# Side chains at the interface: a minibinder for an archaeal HxlR-type protein

Our target is an archaeal HTH hxlR-type domain-containing protein, with this sequence: MTSNCNPTYGGVDDILELLTKSKSLHILMVMDRKNKPLRFSDLKKLVDSSSTTISRRLKELEAHGLVTRTVIGGVGNMSEYSITSDTKSLSPIIQSLFDWVEKRSKE

We start from this helical minibinder of 87 residues: HLSQEILQELLDHFIDELKDVVEETGSEKIAKVMELVVSAAKSGSLKEKLERIKKILDENESEEEGNKELGDAYKDFMKIYEDEKNQ

The predicted pose of the binder on its target:
């Protein structure tokens, strides 16, 4: 077992674990593309995944500061989700990865 | 992490899906079902809410058969209901 000498490396590992979970990147990308608060029903249509998966991903993304949840009224169950500035700064990095993969597949 | 907390969140998401169906269809009958579901979800334990909501949905089954999105939302609700029963 080696010691953890650089905390940034652990932070990168944590983000990658989150982003590689099913639908995590897709949720972030559609939210960034829409660039407005989205209801759960909007996300479910855009991502085409189970409610359980989307709900768990949103909770995890919120815990990592990538998504915020705002209650907008009703029974106290109506919420909107928005990406944070951290996600906006992450988005070009994700786009670069997409572009790199796309360029490789044309070889 | 508690199973009941996740089930409550999924119930909240079900109600959001139901509102979306009402907005997309403009159906007064589905809107009335939504009002009953919202009222049933206001108080009580999760078990009590789910039982009341299930009764409402069972009494309005014909609306579910006539609308794919409502039928899909009903399936999501039934998964919540069955998961709670199996606690």
């Amino acid at each position: 077992m080696t010691s953890n000498c650089n905390p940034t490396y652990g932070g990168v590992d944590d983000i990658l674990e989150l982003l590689t979970k099913s639908k995590s990147l897709h949720i972030l990308m559609v939210m960034d593309r829409k660039n407005k608060p989205l209801r759960f029903s909007d996300l479910k249509k855009l991502v085409d995944s189970s409610s359980t998966t989307i709900s768990r991903r949103l909770k995890e993304l919120e815990a990592h500061g990538l998504v915020t949840r705002t209650v907008i009224g009703g029974v106290g169950n109506m919420s909107e989700y928005s990406i944070t500035s951290d996600t906006k700064s992450l988005s070009p990095i994700i786009q670069s990865l997409f572009d790199w993969v796309e360029k490789r597949s044309k070889e | 992490h508690l199973s009941q907390e996740i089930l409550q969140e999924l119930l909240d998401h079900f109600i959001d899906e139901l509102k979306d169906v009402v907005e997309e269809t403009g159906s007064e009958k589905i809107a009335k079902v939504m009002e009953l579901v919202v009222s049933a979800a206001k108080s009580g334990s999760l078990k009590e809410k789910l039982e009341r909501i299930k009764k409402i949905l069972d009494e309005n089954e014909s609306e579910e058969e006539g609308n794919k999105e409502l039928g899909d939302a009903y399936k999501d609700f039934m998964k919540i209901y069955e998961d709670e029963k199996n606690q």

Let's begin with the site. The target's helices supply F40, S41, K44 and K45, followed by S51, T52, S55, R56 and K59. Its strands contribute M78, S79 and Y81, and its loops add R39, V75, G76 and N77.

Every structure and outcome here comes from computation, not from measurement at the bench. Each design is made from the best one so far, which we call the working design, and is compared with it. At the outset that is the starting binder, which cannot be placed reliably on the target.

## A41->L

We begin in the binder's second helix, replacing the small A41 with a bulkier leucine. Without a settled starting pose, we cannot say what the alanine touches. Predicted affinity falls. The variant has no dependable pose either, so contacts offer no explanation.

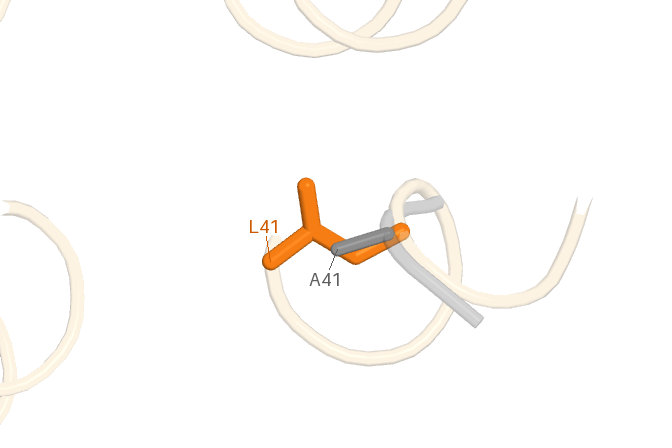
A41->L with the old binder laid onto the new pose, the old side chain gray and the new one orange; target residues, blue in other close-ups, are too distant to be drawn. Dashes in these pictures mark polar contacts in a single prediction; the text counts only contacts that most of the models share.

## D12->I

In the binder's first helix, D12, which has no assignable partner, trades its negative charge for a branched hydrocarbon. The substitution is expected to hurt. The binder's placement stays uncertain, and so does the cause.

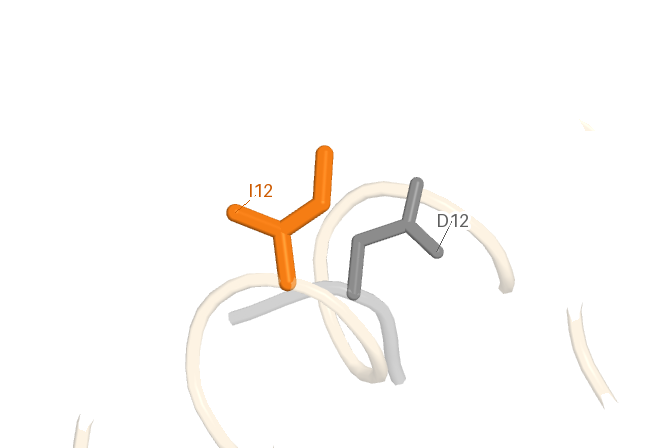
D12->I with the old binder laid onto the new pose and no target residue near enough to draw.

## D16->Q/E69->D

Now we neutralize D16 in the binder's first helix and shorten E69 in its fourth. Neither has contacts we can trust. Together they are predicted to impair binding. No reliable pose emerges, and we cannot separate their effects.

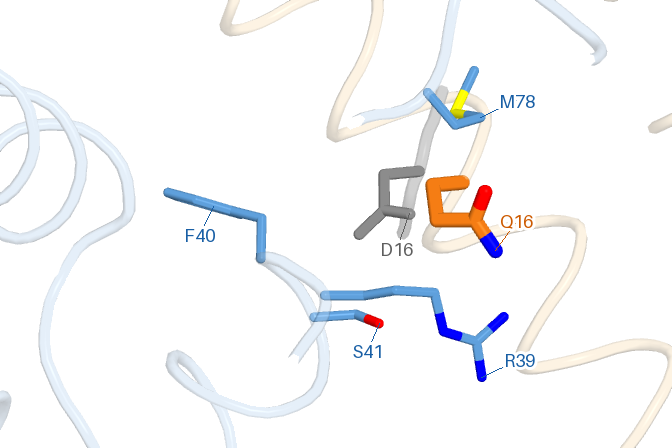
D16->Q, shown with target residues R39, F40, S41 and M78.

## D16->N/E17->L

Here neighboring acids on the binder's first helix, their partners undetermined, become an amide and a leucine. Predicted affinity drops, and the pose remains unresolved. Losing negative charge may be unfavorable near a site rich in lysine and arginine, but that is an inference from composition alone.

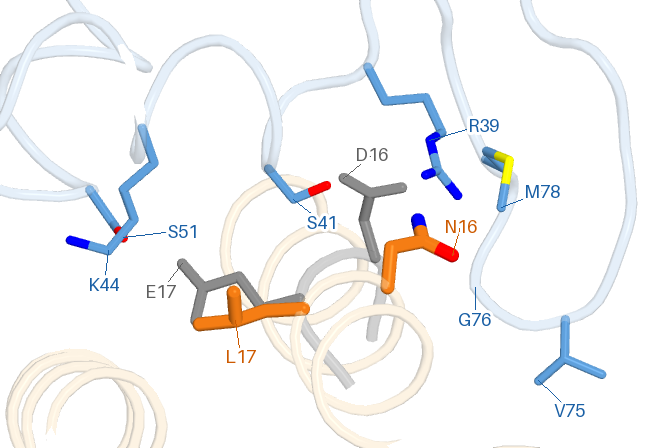
D16->N/E17->L, with the target's R39, S41, K44, S51, V75, G76 and M78.

## E23->Y

Farther along that helix, E23, also without a defined contact, gives way to an aromatic tyrosine. This is predicted to impair binding. The lost charge could again matter, though the complex is too uncertain to show it.

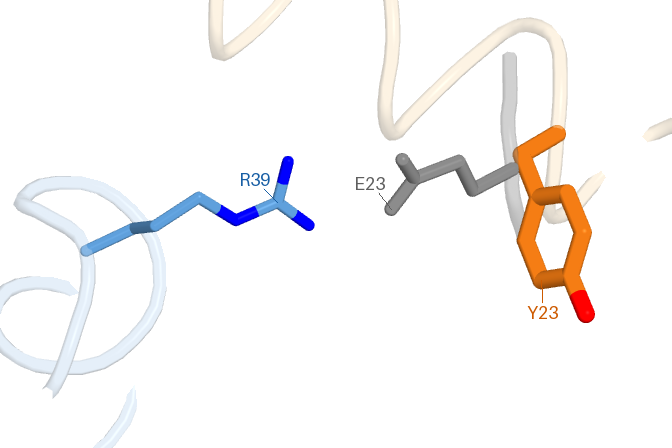
E23->Y beside the target's R39.

## L10->I

What about changing shape alone? Isoleucine in place of the binder's L10, a first-helix residue with unknown partners, moves the side-chain branch next to the backbone. Predicted affinity falls, with the binder still unplaced. Isoleucine generally suits helices less well than leucine, which is one possible reason.

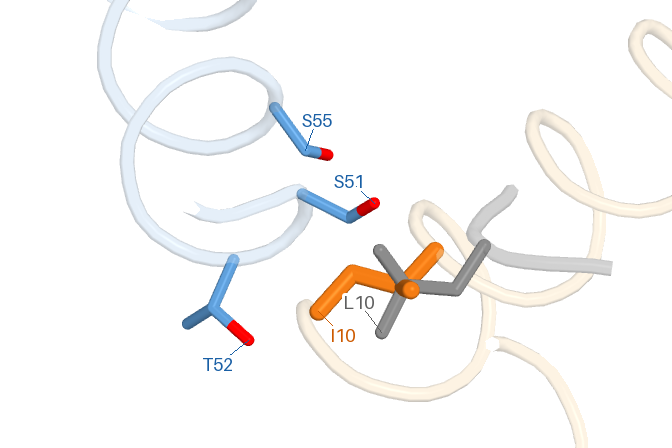
L10->I, with S51, T52 and S55 of the target.

## H13->V/K42->V

Valine now replaces both H13 in the binder's first helix and K42 in its second, neither of which has an established contact. The pair is expected to hurt. We get no trustworthy pose, and either substitution could be responsible.

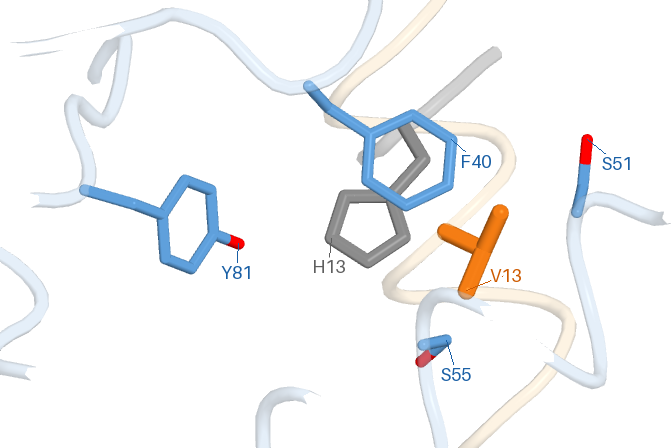
H13->V among target residues F40, S51, S55 and Y81.

## E24->A

Near the end of the binder's first helix, we trim E24, whose surroundings are unsettled, to alanine. Predicted affinity declines, and the placement is still unclear. Since alanine is comfortable in helices, the missing carboxylate seems a likelier cause than a disturbed fold.

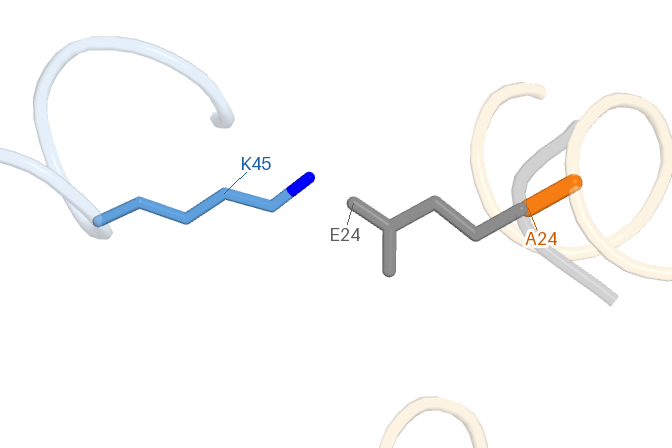
E24->A, shown with the target's K45.

## D76->Q

On the binder's fourth helix, D76 becomes a longer, neutral glutamine. We cannot assign the aspartate a partner in the starting binder. The change is predicted to impair binding, for reasons the unresolved pose cannot reveal. Our working design remains the starting sequence.

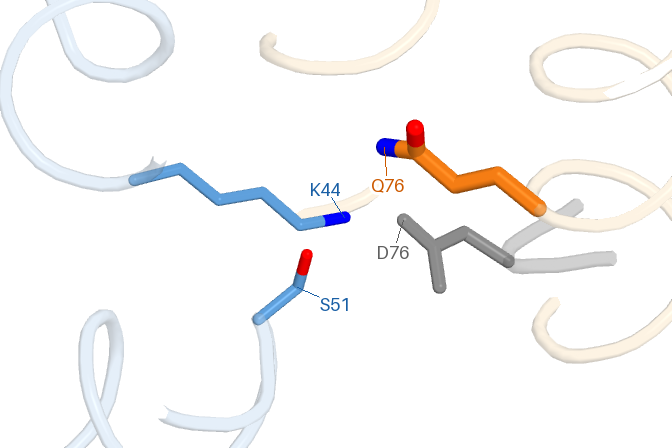
D76->Q, with target residues K44 and S51.

## I6->E

Near the beginning of the binder's first helix, we exchange the hydrophobic I6, which has no defined contact, for glutamate. Predicted affinity rises sharply, and this becomes the working design.

The binder now takes a well-defined pose, in which E6 forms a salt bridge with the target's R56. Isoleucine has no way to complement the arginine's positive charge. A reasonable inference is that the new pairing fixes the helix in register, letting other side chains along it meet their partners.

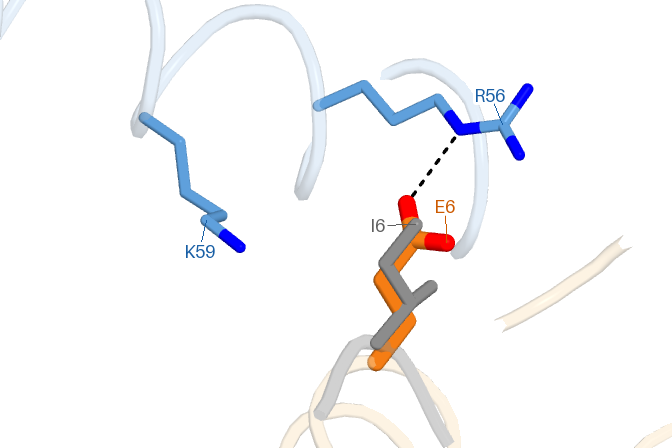
I6->E, with the target's R56 and K59.

## D12->I/D20->A

Keeping E6, we replace two acids in the binder's first helix with isoleucine and alanine. D12 only grazes the target's G76. D20 rests against the target's S41 and forms a salt bridge with its K45, but also lies near its negatively charged D42. The combination is predicted to improve binding, and we carry both substitutions forward.

I12 now brushes the target's N77, and A20 makes only light contact with the target's R39 and S41. Elsewhere, the binder's E69 gains a salt bridge to the target's K45. Relief of repulsion from D42 may outweigh the bridge that D20 gives up. Recall that D12->I alone is expected to hurt the starting binder. That background lacks E6 and a settled pose, however, so we cannot hand the credit here to either substitution.

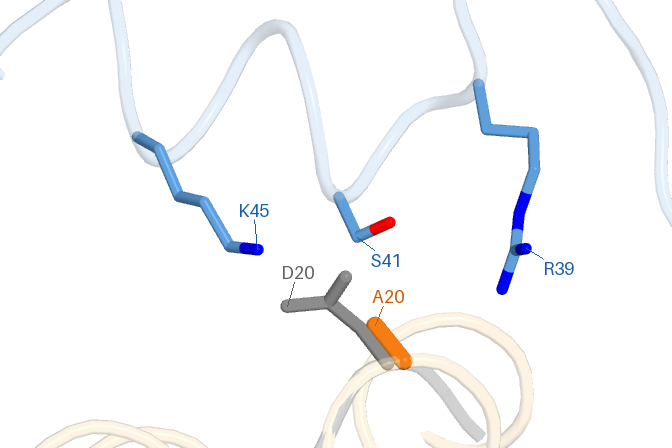
D20->A, with target residues R39, S41 and K45.

## E24->N

In the working design, the binder's E24 forms a salt bridge with the target's K45. We substitute asparagine, which is polar but shorter and uncharged. Predicted affinity falls steeply.

N24 scarcely reaches K45, and the binder's E69 loses its bridge to that lysine too. The binder's D16 also loses backbone-mediated hydrogen bonds with the target's R39 and F40. This suggests that E24 helps hold the neighboring stretch of interface in place.

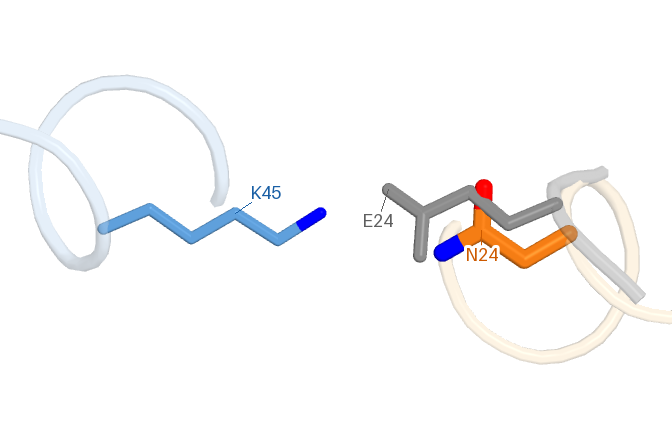
E24->N beside K45 of the target.

## E6->L

Next, leucine replaces the binder's E6, the salt-bridge partner of the target's R56. This is expected to hurt badly. The binder can no longer be placed with confidence. With both leucine and isoleucine here the pose is unresolved, which supports the idea that this position works through charge.

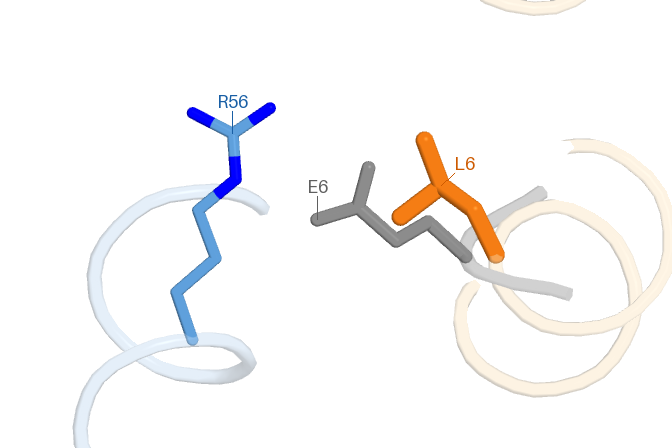
E6->L, shown with the target's R56.

## E24->M

We return to the binder's E24, paired with the target's K45, and try a long, flexible methionine. The substitution is predicted to impair binding severely.

M24 makes only glancing contact with K45, and added packing between the binder's H13 and the target's S55 does not compensate. Alanine, asparagine and methionine differ in size and polarity, yet all fall short of glutamate. The negative charge is probably what they are missing.

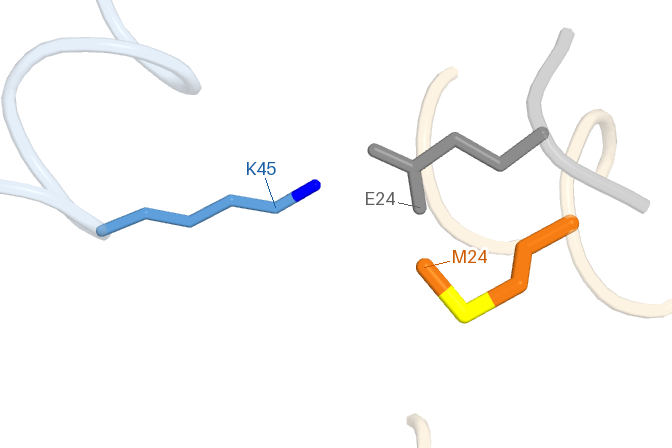
E24->M, with target residue K45.

## E5->W/H13->E

This design puts tryptophan at position 5 and glutamate at position 13 of the binder's first helix. E5 just skims the target's K59, while H13 lies against the target's F40 and hydrogen-bonds to its S55. Predicted affinity plunges.

The defined pose disappears. A carboxylate may be a poor neighbor for the phenylalanine ring, or the bulky tryptophan may interfere with docking. This pair cannot tell us which.

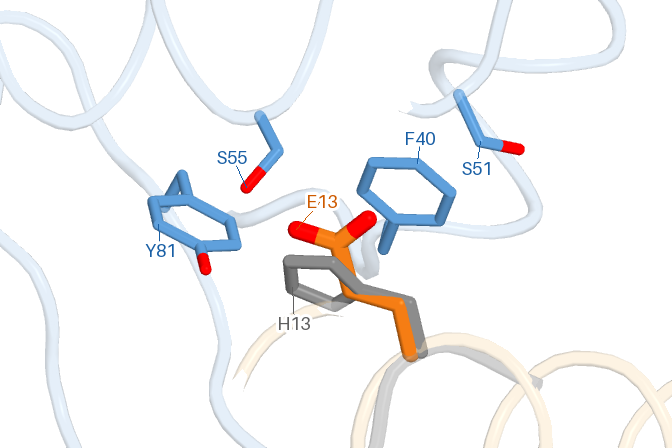
H13->E, with the variant laid onto the earlier design's pose and target residues F40, S51, S55 and Y81 drawn.

## H13->M

Now the binder's H13, with its contacts to the target's F40 and S55, changes alone to methionine. This is expected to hurt considerably.

M13 still nestles against both residues, but the hydrogen bond to S55 is gone. The binder's D16 also loses its backbone hydrogen bond with the target's R39, and the binder's K19 brings a positive charge close to that arginine. Packing alone appears insufficient. Histidine offers a flat ring and a hydrogen-bonding group together, a combination that methionine, valine and glutamate all lack.

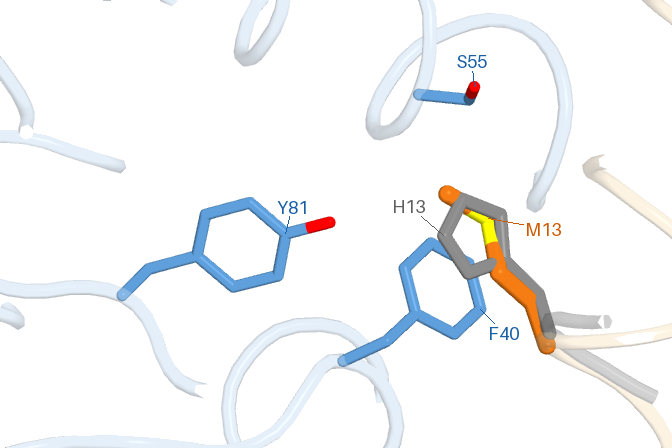
H13->M, with the target's F40, S55 and Y81.

## M34->Y

On the binder's second helix, M34 has no consistent contact with the target. We make it tyrosine. Predicted affinity rises, and the substitution joins the working design.

Y34 itself only brushes the target's M78, and the larger changes lie on the binder's first helix. I12 now sits against the target's G76 and M78, and I15 also settles onto M78. Meanwhile, the bridge from the binder's E69 to the target's K45 is lost. The ring may act indirectly, encouraging closer nonpolar packing around M78.

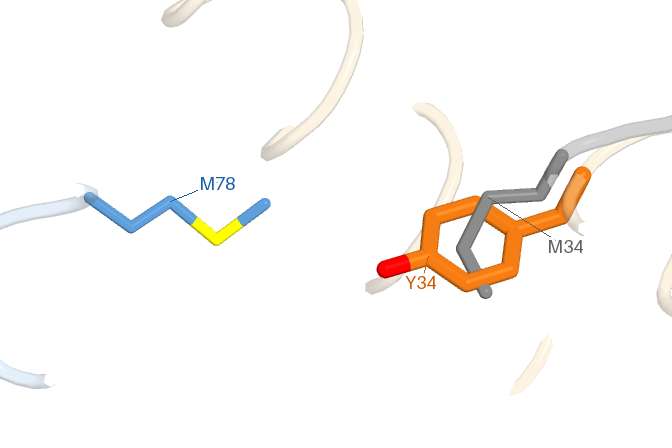
M34->Y beside the target's M78.

## I6->E/D12->I/D20->A/M34->Y

The best design overall carries these four substitutions. Its interface is modelled with confidence, and its predicted affinity is far above that of the start.

Here is its sequence: HLSQEELQELLIHFIDELKAVVEETGSEKIAKVYELVVSAAKSGSLKEKLERIKKILDENESEEEGNKELGDAYKDFMKIYEDEKNQ

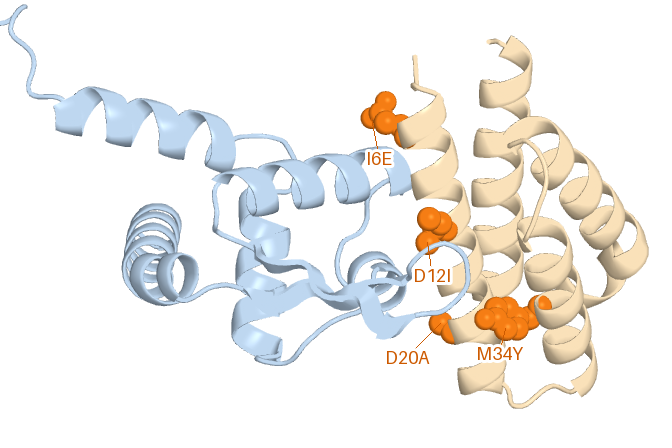
The whole final complex, with the target pale blue, the binder pale orange and the side chains that differ from the start as orange spheres.

So what does this target want? First, the predictions favor acids placed to meet its basic side chains. The clearest evidence is for glutamate at binder positions 6 and 24, facing the target's R56 and K45. In the final model, the target's K59 also pairs with the binder's E9, its R39 with D16 and E23, and its K44 with E17 and D76. These acids make hydrogen bonds too: D16 with the target's R39, F40 and S41, and E17 and D76 with its S51. That network may explain several early losses in predicted affinity.

Second, they favor histidine at binder position 13, where it can both lean on the target's F40 and hydrogen-bond to its S55.

Third, they favor nonpolar side chains against the target's V75, G76 and M78, supplied by the binder's I12, I15 and V38, with Y34 at the edge. At binder position 10, which lies against the target's S51, leucine is preferred to isoleucine.

The predictions argue against neutral replacements at binder positions 6 and 24, and against giving up the hydrogen bond at 13. Nor do they favor acids everywhere: the best design has alanine at position 20, where aspartate sits close to the target's D42. Each charge should suit its immediate neighbors on the target.